# Designing a nanobody against a Salinigranum Amphi-Trp domain-containing protein

Target sequence: MTDTDLPDDDTQRLIDRVREELDARSDVERFEVRPADTPGVVATVEGDGGTEHYHVTLERHPDGETKLHWATLGEEPGN

Starting nanobody, numbered sequentially along the chain: QVQLQESGGGLVQAGGSLRLSCAASGNISSLNGVGWYRQAPGKERELVASIILRRFRNYADSVKGRFTISRDNAKNTVYLQMNSLKPEDTAVYYCAASSVGSVDLLTLTESDYDYWGQGTQVTVSS

Structure prediction before any mutation:
Amino acid sequence: MTDTDLPDDDTQRLIDRVREELDARSDVERFEVRPADTPGVVATVEGDGGTEHYHVTLERHPDGETKLHWATLGEEPGN
Amino acid sequence: QVQLQESGGGLVQAGGSLRLSCAASGNISSLNGVGWYRQAPGKERELVASIILRRFRNYADSVKGRFTISRDNAKNTVYLQMNSLKPEDTAVYYCAASSVGSVDLLTLTESDYDYWGQGTQVTVSS
């Protein structure tokens, strides 16, 4: 790949949705969202108290709704 | 095992301020949900404020802009700063904590909280 590796459409939609969620929060100063090595994305969130990393996936519920599922990956050391 | 003890409650006039503290006897920094609930006489217990996954703060609509949740991991303590208090804020306030590792909506339900304090009374006179 001489250009960038672009996420597939589902992953890009997940990135966009996670960015929208984080952008709406006043308790988030900076963030970065990128594809994970596994299904989902990794959100790196910086704010009051340091930097946290989250694995975020999209979960489909039986009623047809989809919801973000957040799991902590931990804090960076030395913060 | 985490044990929680609230302090800072009392009687205050409307428009006043109080700061509640929740001291933990265990390592609260590893808990992925901490929050404050309150229960007024004759009402169900309701969420006031929470910090979820160590980062994401939530507030009941009735307290937004007036209350601020914070935590100090070095002191193993969670705080609730309550400003512009109203008589309808009168309740017993409970500190709660949860060890859940993941969430769907950056919130928790009451049943997700594993540890509870005994409560501290806040009374706001008009």

All structures and binding effects described here are computed predictions, and none has been measured.

## The CDR2 and CDR3 loops

What happens when the binder's Arg55 changes to Ala in CDR2 and Asp104 to Ser in CDR3?

Prediction: Computed binding is about the same, so the starting design remains the incumbent, the best so far. Ala55 gives up arginine's packing on target Val45 and Gly47 and its hydrogen bonds to the target backbone. Ser104 hydrogen-bonds to target Glu59, where aspartate put like charges together. A loss and a gain may cancel.

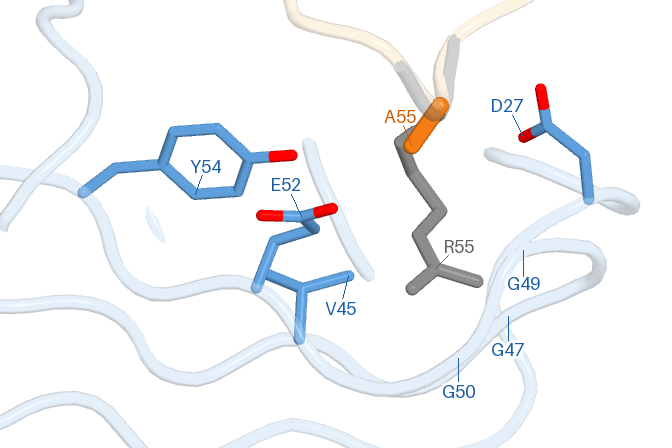
Arg55 to Ala, with the old side chain gray, the new one orange, and target residues including Val45 and Gly47 blue. Dashes in these pictures mark polar contacts in a single prediction; the discussion ignores those that don't recur across predictions.

How does Arg57 to Pro, in CDR2, fare?

Prediction: Predicted affinity is lower. Proline keeps the backbone hydrogen bond to target Arg25 but only rests against Asp27, plausibly because it has no backbone NH to donate.

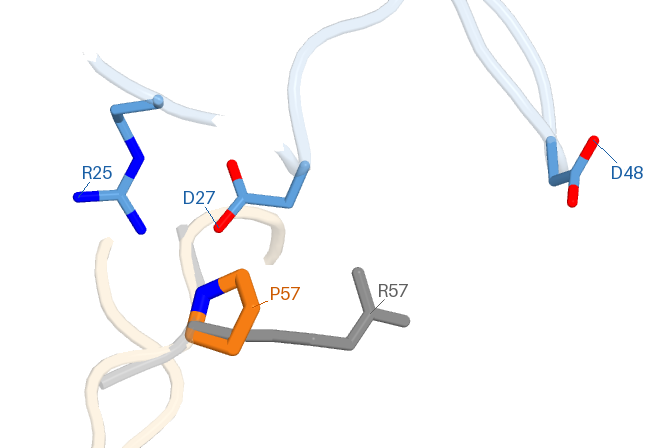
Arg57 to Pro beside target Arg25, Asp27 and Asp48.

What about Gly101 to Phe with Asp104 to Thr, both in CDR3?

Prediction: This variant is predicted to bind more tightly and becomes the incumbent. Where glycine only grazed the target, Phe101 packs against Thr72 and pairs backbones with it. Thr104 trades a hydrogen bond to target His69 for contact with Lys67 and removes the negative charge near Glu59. Either replacement could be responsible.

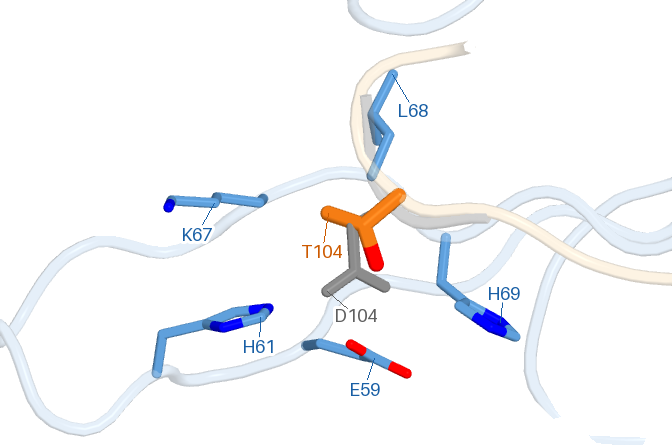
Asp104 to Thr near target Glu59, Lys67 and His69.

What follows from Arg54 to Lys in CDR2 and Ser102 to Ile in CDR3?

Prediction: Modelled binding is far weaker. Lysine keeps the positive charge but loses arginine's salt bridges to target Glu52 and Glu75, perhaps for lack of reach. Ile102 touches target His69 but cannot form serine's side-chain hydrogen bond.

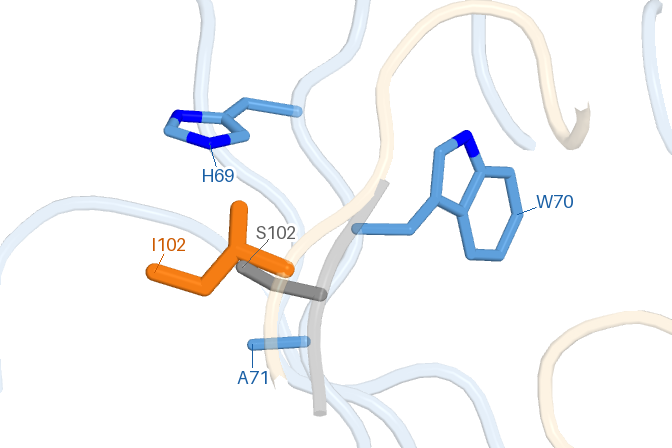
Ser102 to Ile with target His69, Trp70 and Ala71.

## CDR2 and the surface around target Tyr54

What does Arg55 to Leu do?

Prediction: Predicted affinity is higher, and Leu55 is carried forward. Arginine lay against target Val45 and hydrogen-bonded to the Gly50 backbone. Leucine fits against Val45, Gly47 and Glu52, suggesting that this patch suits a medium-sized nonpolar side chain. The binder's Arg57 also gains a salt bridge to target Asp48.

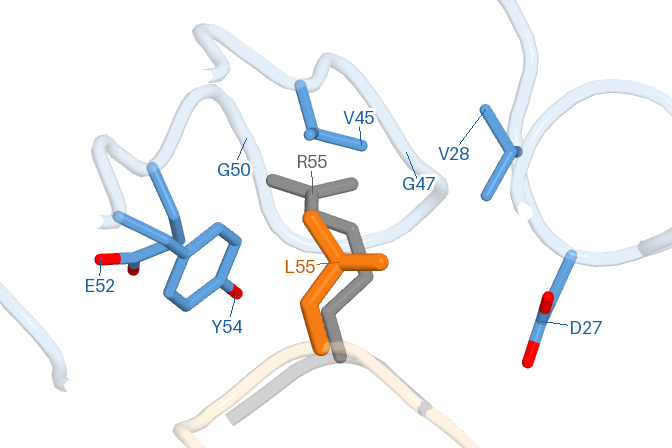
Arg55 to Leu among target Val45, Gly47 and Glu52.

And next door, Phe56 to Ile?

Prediction: The variant is expected to bind much more weakly. The phenyl ring contacts target Leu22, Arg25, Val28, Tyr54 and Trp70, whereas isoleucine reaches only Arg25. A smaller, branched side chain apparently cannot span the space between the target's helix and strands.

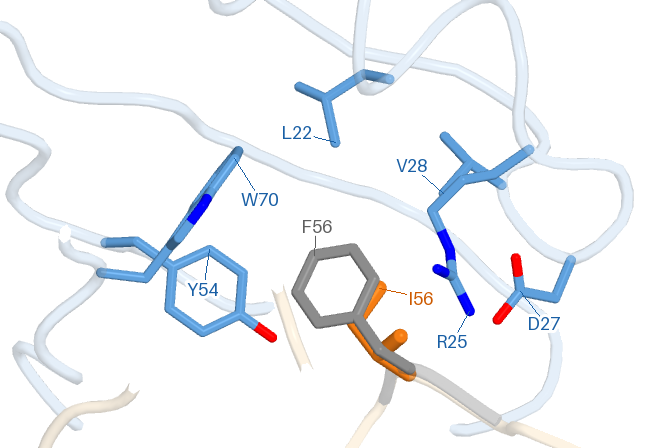
Phe56 to Ile amid target Leu22, Arg25, Val28, Tyr54 and Trp70.

How does the binder respond to Leu53 to Pro?

Prediction: It is far inferior by the score. Leu53 lies against target Tyr54 and Trp70, and its backbone hydrogen-bonds to Tyr54. Proline may disrupt that backbone arrangement, but the variant cannot be placed reliably on the target.

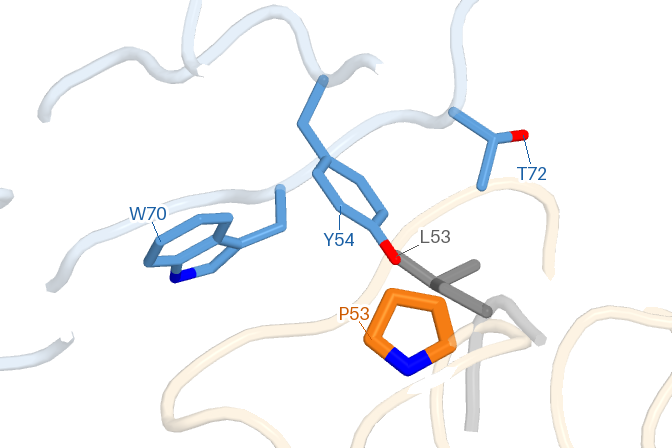
Leu53 to Pro with target Tyr54, Trp70 and Thr72.

What if the replacements are Leu53 to Glu and Ser102 to Val?

Prediction: Computed affinity is much lower. No trustworthy pose emerges, so only general chemistry can guide us: glutamate would bring charge to an aromatic patch, and valine lacks the hydroxyl that bonds to target His69.

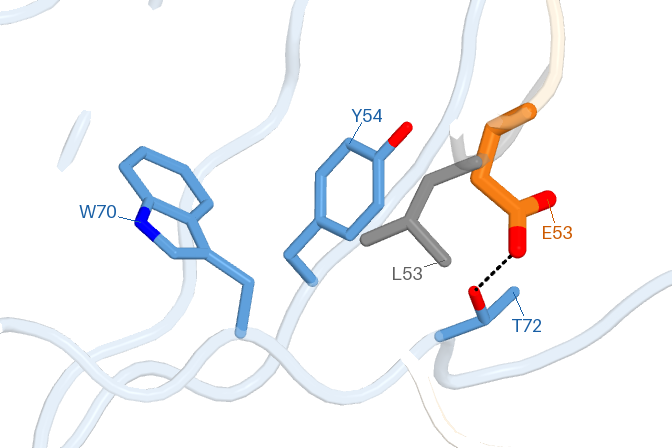
Leu53 to Glu with target Tyr54, Trp70 and Thr72.

## Around target Trp70

What comes of Arg54 to Ile together with Leu106 to Ile in CDR3?

Prediction: Predicted binding is far weaker. Ile54 still touches target Glu52 but cannot form the salt bridge, while Ile106 keeps leucine's partners, target Arg25 and Trp70. The lost charge pair is the likelier cause, though neither replacement is tested alone.

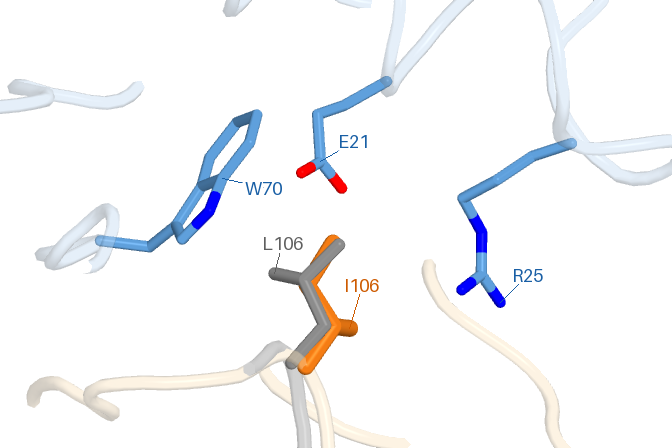
Leu106 to Ile near target Glu21, Arg25 and Trp70.

How do Val103 to Phe and Leu106 to Tyr affect CDR3?

Prediction: Expected affinity is much lower. Phe103 preserves valine's backbone pairing with target Trp70 and adds a hydrogen bond to His69. However, Tyr106 loses contact with Trp70, and binder Phe101 no longer pairs with target Thr72. The larger rings may displace the loop.

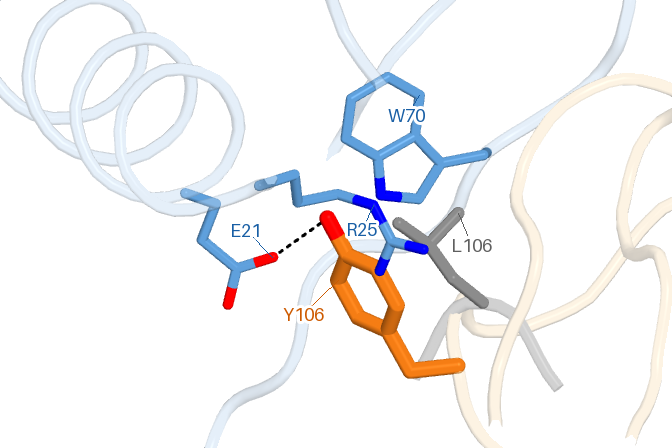
Leu106 to Tyr near target Glu21, Arg25 and Trp70.

What about Asn58 to Trp in CDR2 with Leu106 to Ala?

Prediction: This pair is far inferior by the score. Asn58 only brushed target Arg25, and tryptophan finds no lasting partner. Ala106 loses leucine's packing against target Arg25 and Trp70, probably because it is too short. Binder Leu105 now meets Trp70, but Phe101 loses its backbone bond to target Thr72.

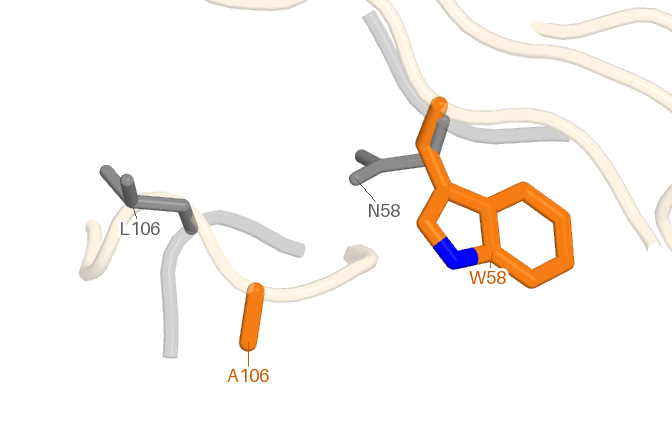
Leu106 to Ala and Asn58 to Trp, with the old binder overlaid on the new pose.

What is the effect of Leu53 to Gln?

Prediction: The nanobody is predicted to bind far more weakly. Glutamine keeps leucine's contacts and adds hydrogen bonds to target Thr72 and the Trp70 backbone. Yet binder Phe56 leaves Trp70, and Phe101 loses its pairing with Thr72. New hydrogen bonds seemingly fail to repay the disturbance and the cost of taking an amide out of water.

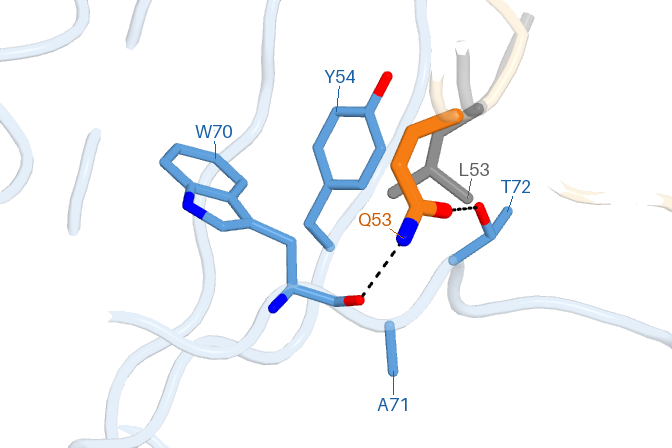
Leu53 to Gln beside target Tyr54, Trp70 and Thr72.

## CDR3 along the target strand

What happens with Leu105 to Gly and Asp112 to Glu, both in CDR3?

Prediction: Modelled binding is stronger, and both replacements join the incumbent. Gly105 exchanges leucine's contact with target Lys67 for backbone pairing with Leu68, while binder Thr104 gains packing against target Glu59. Glycine's flexibility may let the loop follow the strand further. Position 112 makes no stable contact before or after, so its contribution is unclear.

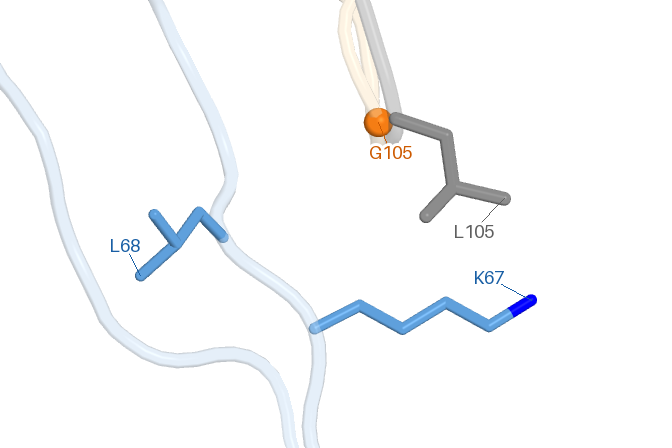
Leu105 to Gly beside target Lys67 and Leu68.

How does Phe101 to Leu combine with Ser102 to Ile?

Prediction: Predicted affinity is essentially unchanged, and the incumbent stays. Leu101 loses the backbone bond to target Thr72, and Ile102 the hydrogen bond to His69. New contacts, including those from binder Asn32 and Arg54 to Thr72, may compensate. This tolerance hints that Lys54 was the costlier replacement when paired with Ile102 earlier.

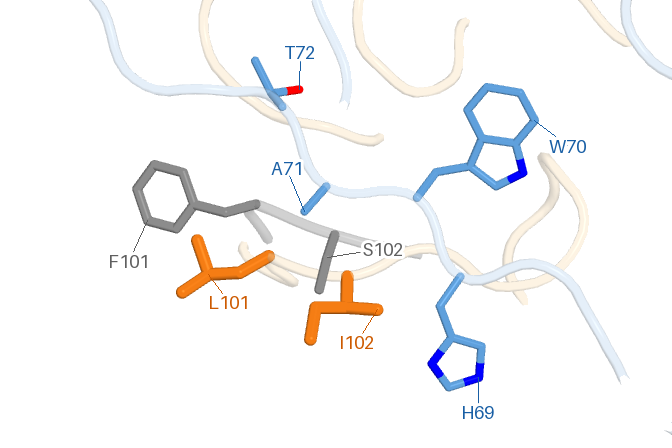
Ser102 to Ile and Phe101 to Leu along target His69 through Thr72.

What if Phe101 to Leu comes with Leu106 to His instead?

Prediction: Computed binding is weaker. This time Leu101 keeps the contacts with target Thr72, and His106 stays against Trp70 while reaching Arg25 and hydrogen-bonding to Glu21. The cost may lie in CDR2: Leu55 loses target Gly47, Phe56 loses Val28, and Arg57 loses its salt bridge to Asp48.

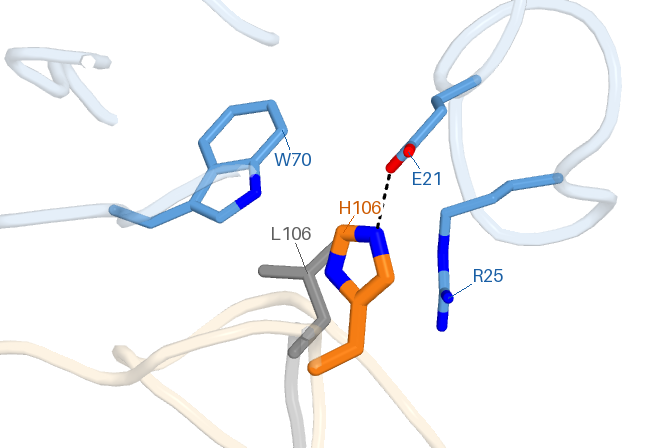
Leu106 to His near target Glu21, Arg25 and Trp70.

## Across both loops

What results from Leu53 to Phe with Ser102 to Thr?

Prediction: The variant is inferior by the score. Phe53 extends to target Thr72 but forfeits the backbone bond to Tyr54, and Thr102, despite its hydroxyl, does not hydrogen-bond to His69. Binder Arg54 and Leu55 stop packing against target Glu52, and Phe56 exchanges Trp70 for Val45.

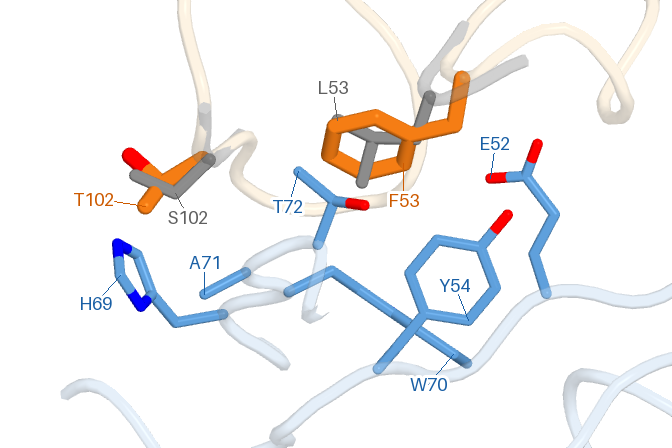
Leu53 to Phe and Ser102 to Thr with target Tyr54, His69 and Trp70.

How about Leu55 to Arg with Ser102 to Trp?

Prediction: Modelled affinity is far lower. Arg55 undoes an earlier gain, giving up packing on target Gly47 and Glu52. Trp102 spreads over target His55, His69, Trp70 and Ala71 but lacks serine's hydrogen bond. The binder also loses the Arg57 salt bridge and Phe101 backbone pairing, so the broader local contact appears to be a poor trade.

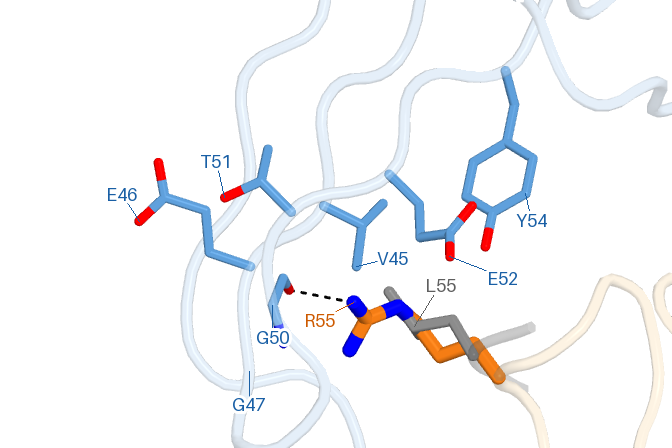
Leu55 to Arg among target Val45, Gly47, Gly50 and Glu52.

What do Leu53 to Phe and Phe101 to Leu do together?

Prediction: Expected binding is weaker. Leu101 keeps its backbone bond to target Thr72 but not the packing. Phe53 again lacks the bond to target Tyr54, and its neighbours again lose packing on Glu52 and Trp70. The repetition suggests that a ring here crowds CDR2.

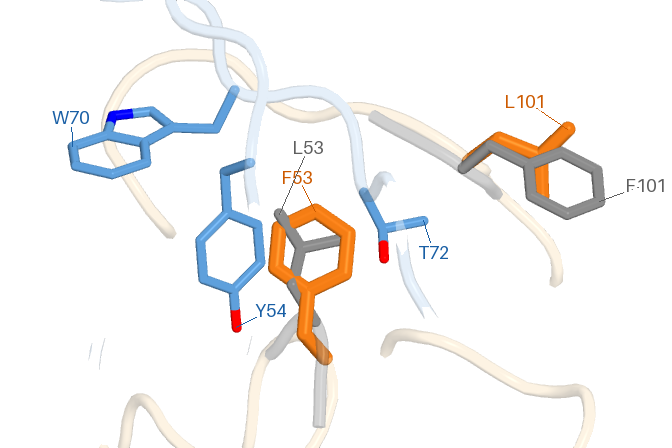
Leu53 to Phe and Phe101 to Leu with target Tyr54, Trp70 and Thr72.

## The whole interface

The best design carries Arg55 to Leu, Gly101 to Phe, Asp104 to Thr, Leu105 to Gly and Asp112 to Glu. It is predicted to bind far more tightly than the start, with a confidently modelled interface.

Final sequence: QVQLQESGGGLVQAGGSLRLSCAASGNISSLNGVGWYRQAPGKERELVASIILRLFRNYADSVKGRFTISRDNAKNTVYLQMNSLKPEDTAVYYCAASSVFSVTGLTLTESEYDYWGQGTQVTVSS

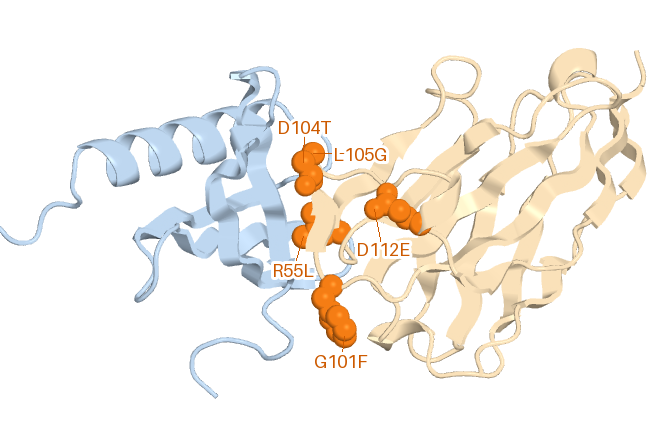
The final complex, with the target pale blue, the binder pale orange, and side chains that differ from the start as orange spheres.

In CDR2, the predictions favor closely fitted nonpolar side chains: Leu53 on target Tyr54 and Trp70, Leu55 on Val45 and Gly47, and aromatic Phe56 between helix and strands. Alongside them, binder Arg54 and Arg57 supply positive charge for target Glu52 and Asp48.

In CDR3, they favor backbone pairing from positions 101, 103 and 105 to target Thr72, Trp70 and Leu68. The favored loop has Phe101, Val103 and flexible Gly105, with small polar Ser102 at target His69, uncharged Thr104 beside Glu59, and Leu106 against Trp70. Leu101 with Ile102 does about as well. These CDR3 preferences all come from paired replacements and are individually less certain.

The predictions argue against proline at 53 or 57, polar or bulkier residues at 53, and isoleucine in place of the ring at 56. Every variant that replaces Arg54 or Leu106 is also inferior by the score, though always with another replacement present. Above all, they favor new contacts that leave the packing and backbone pairing of both loops intact.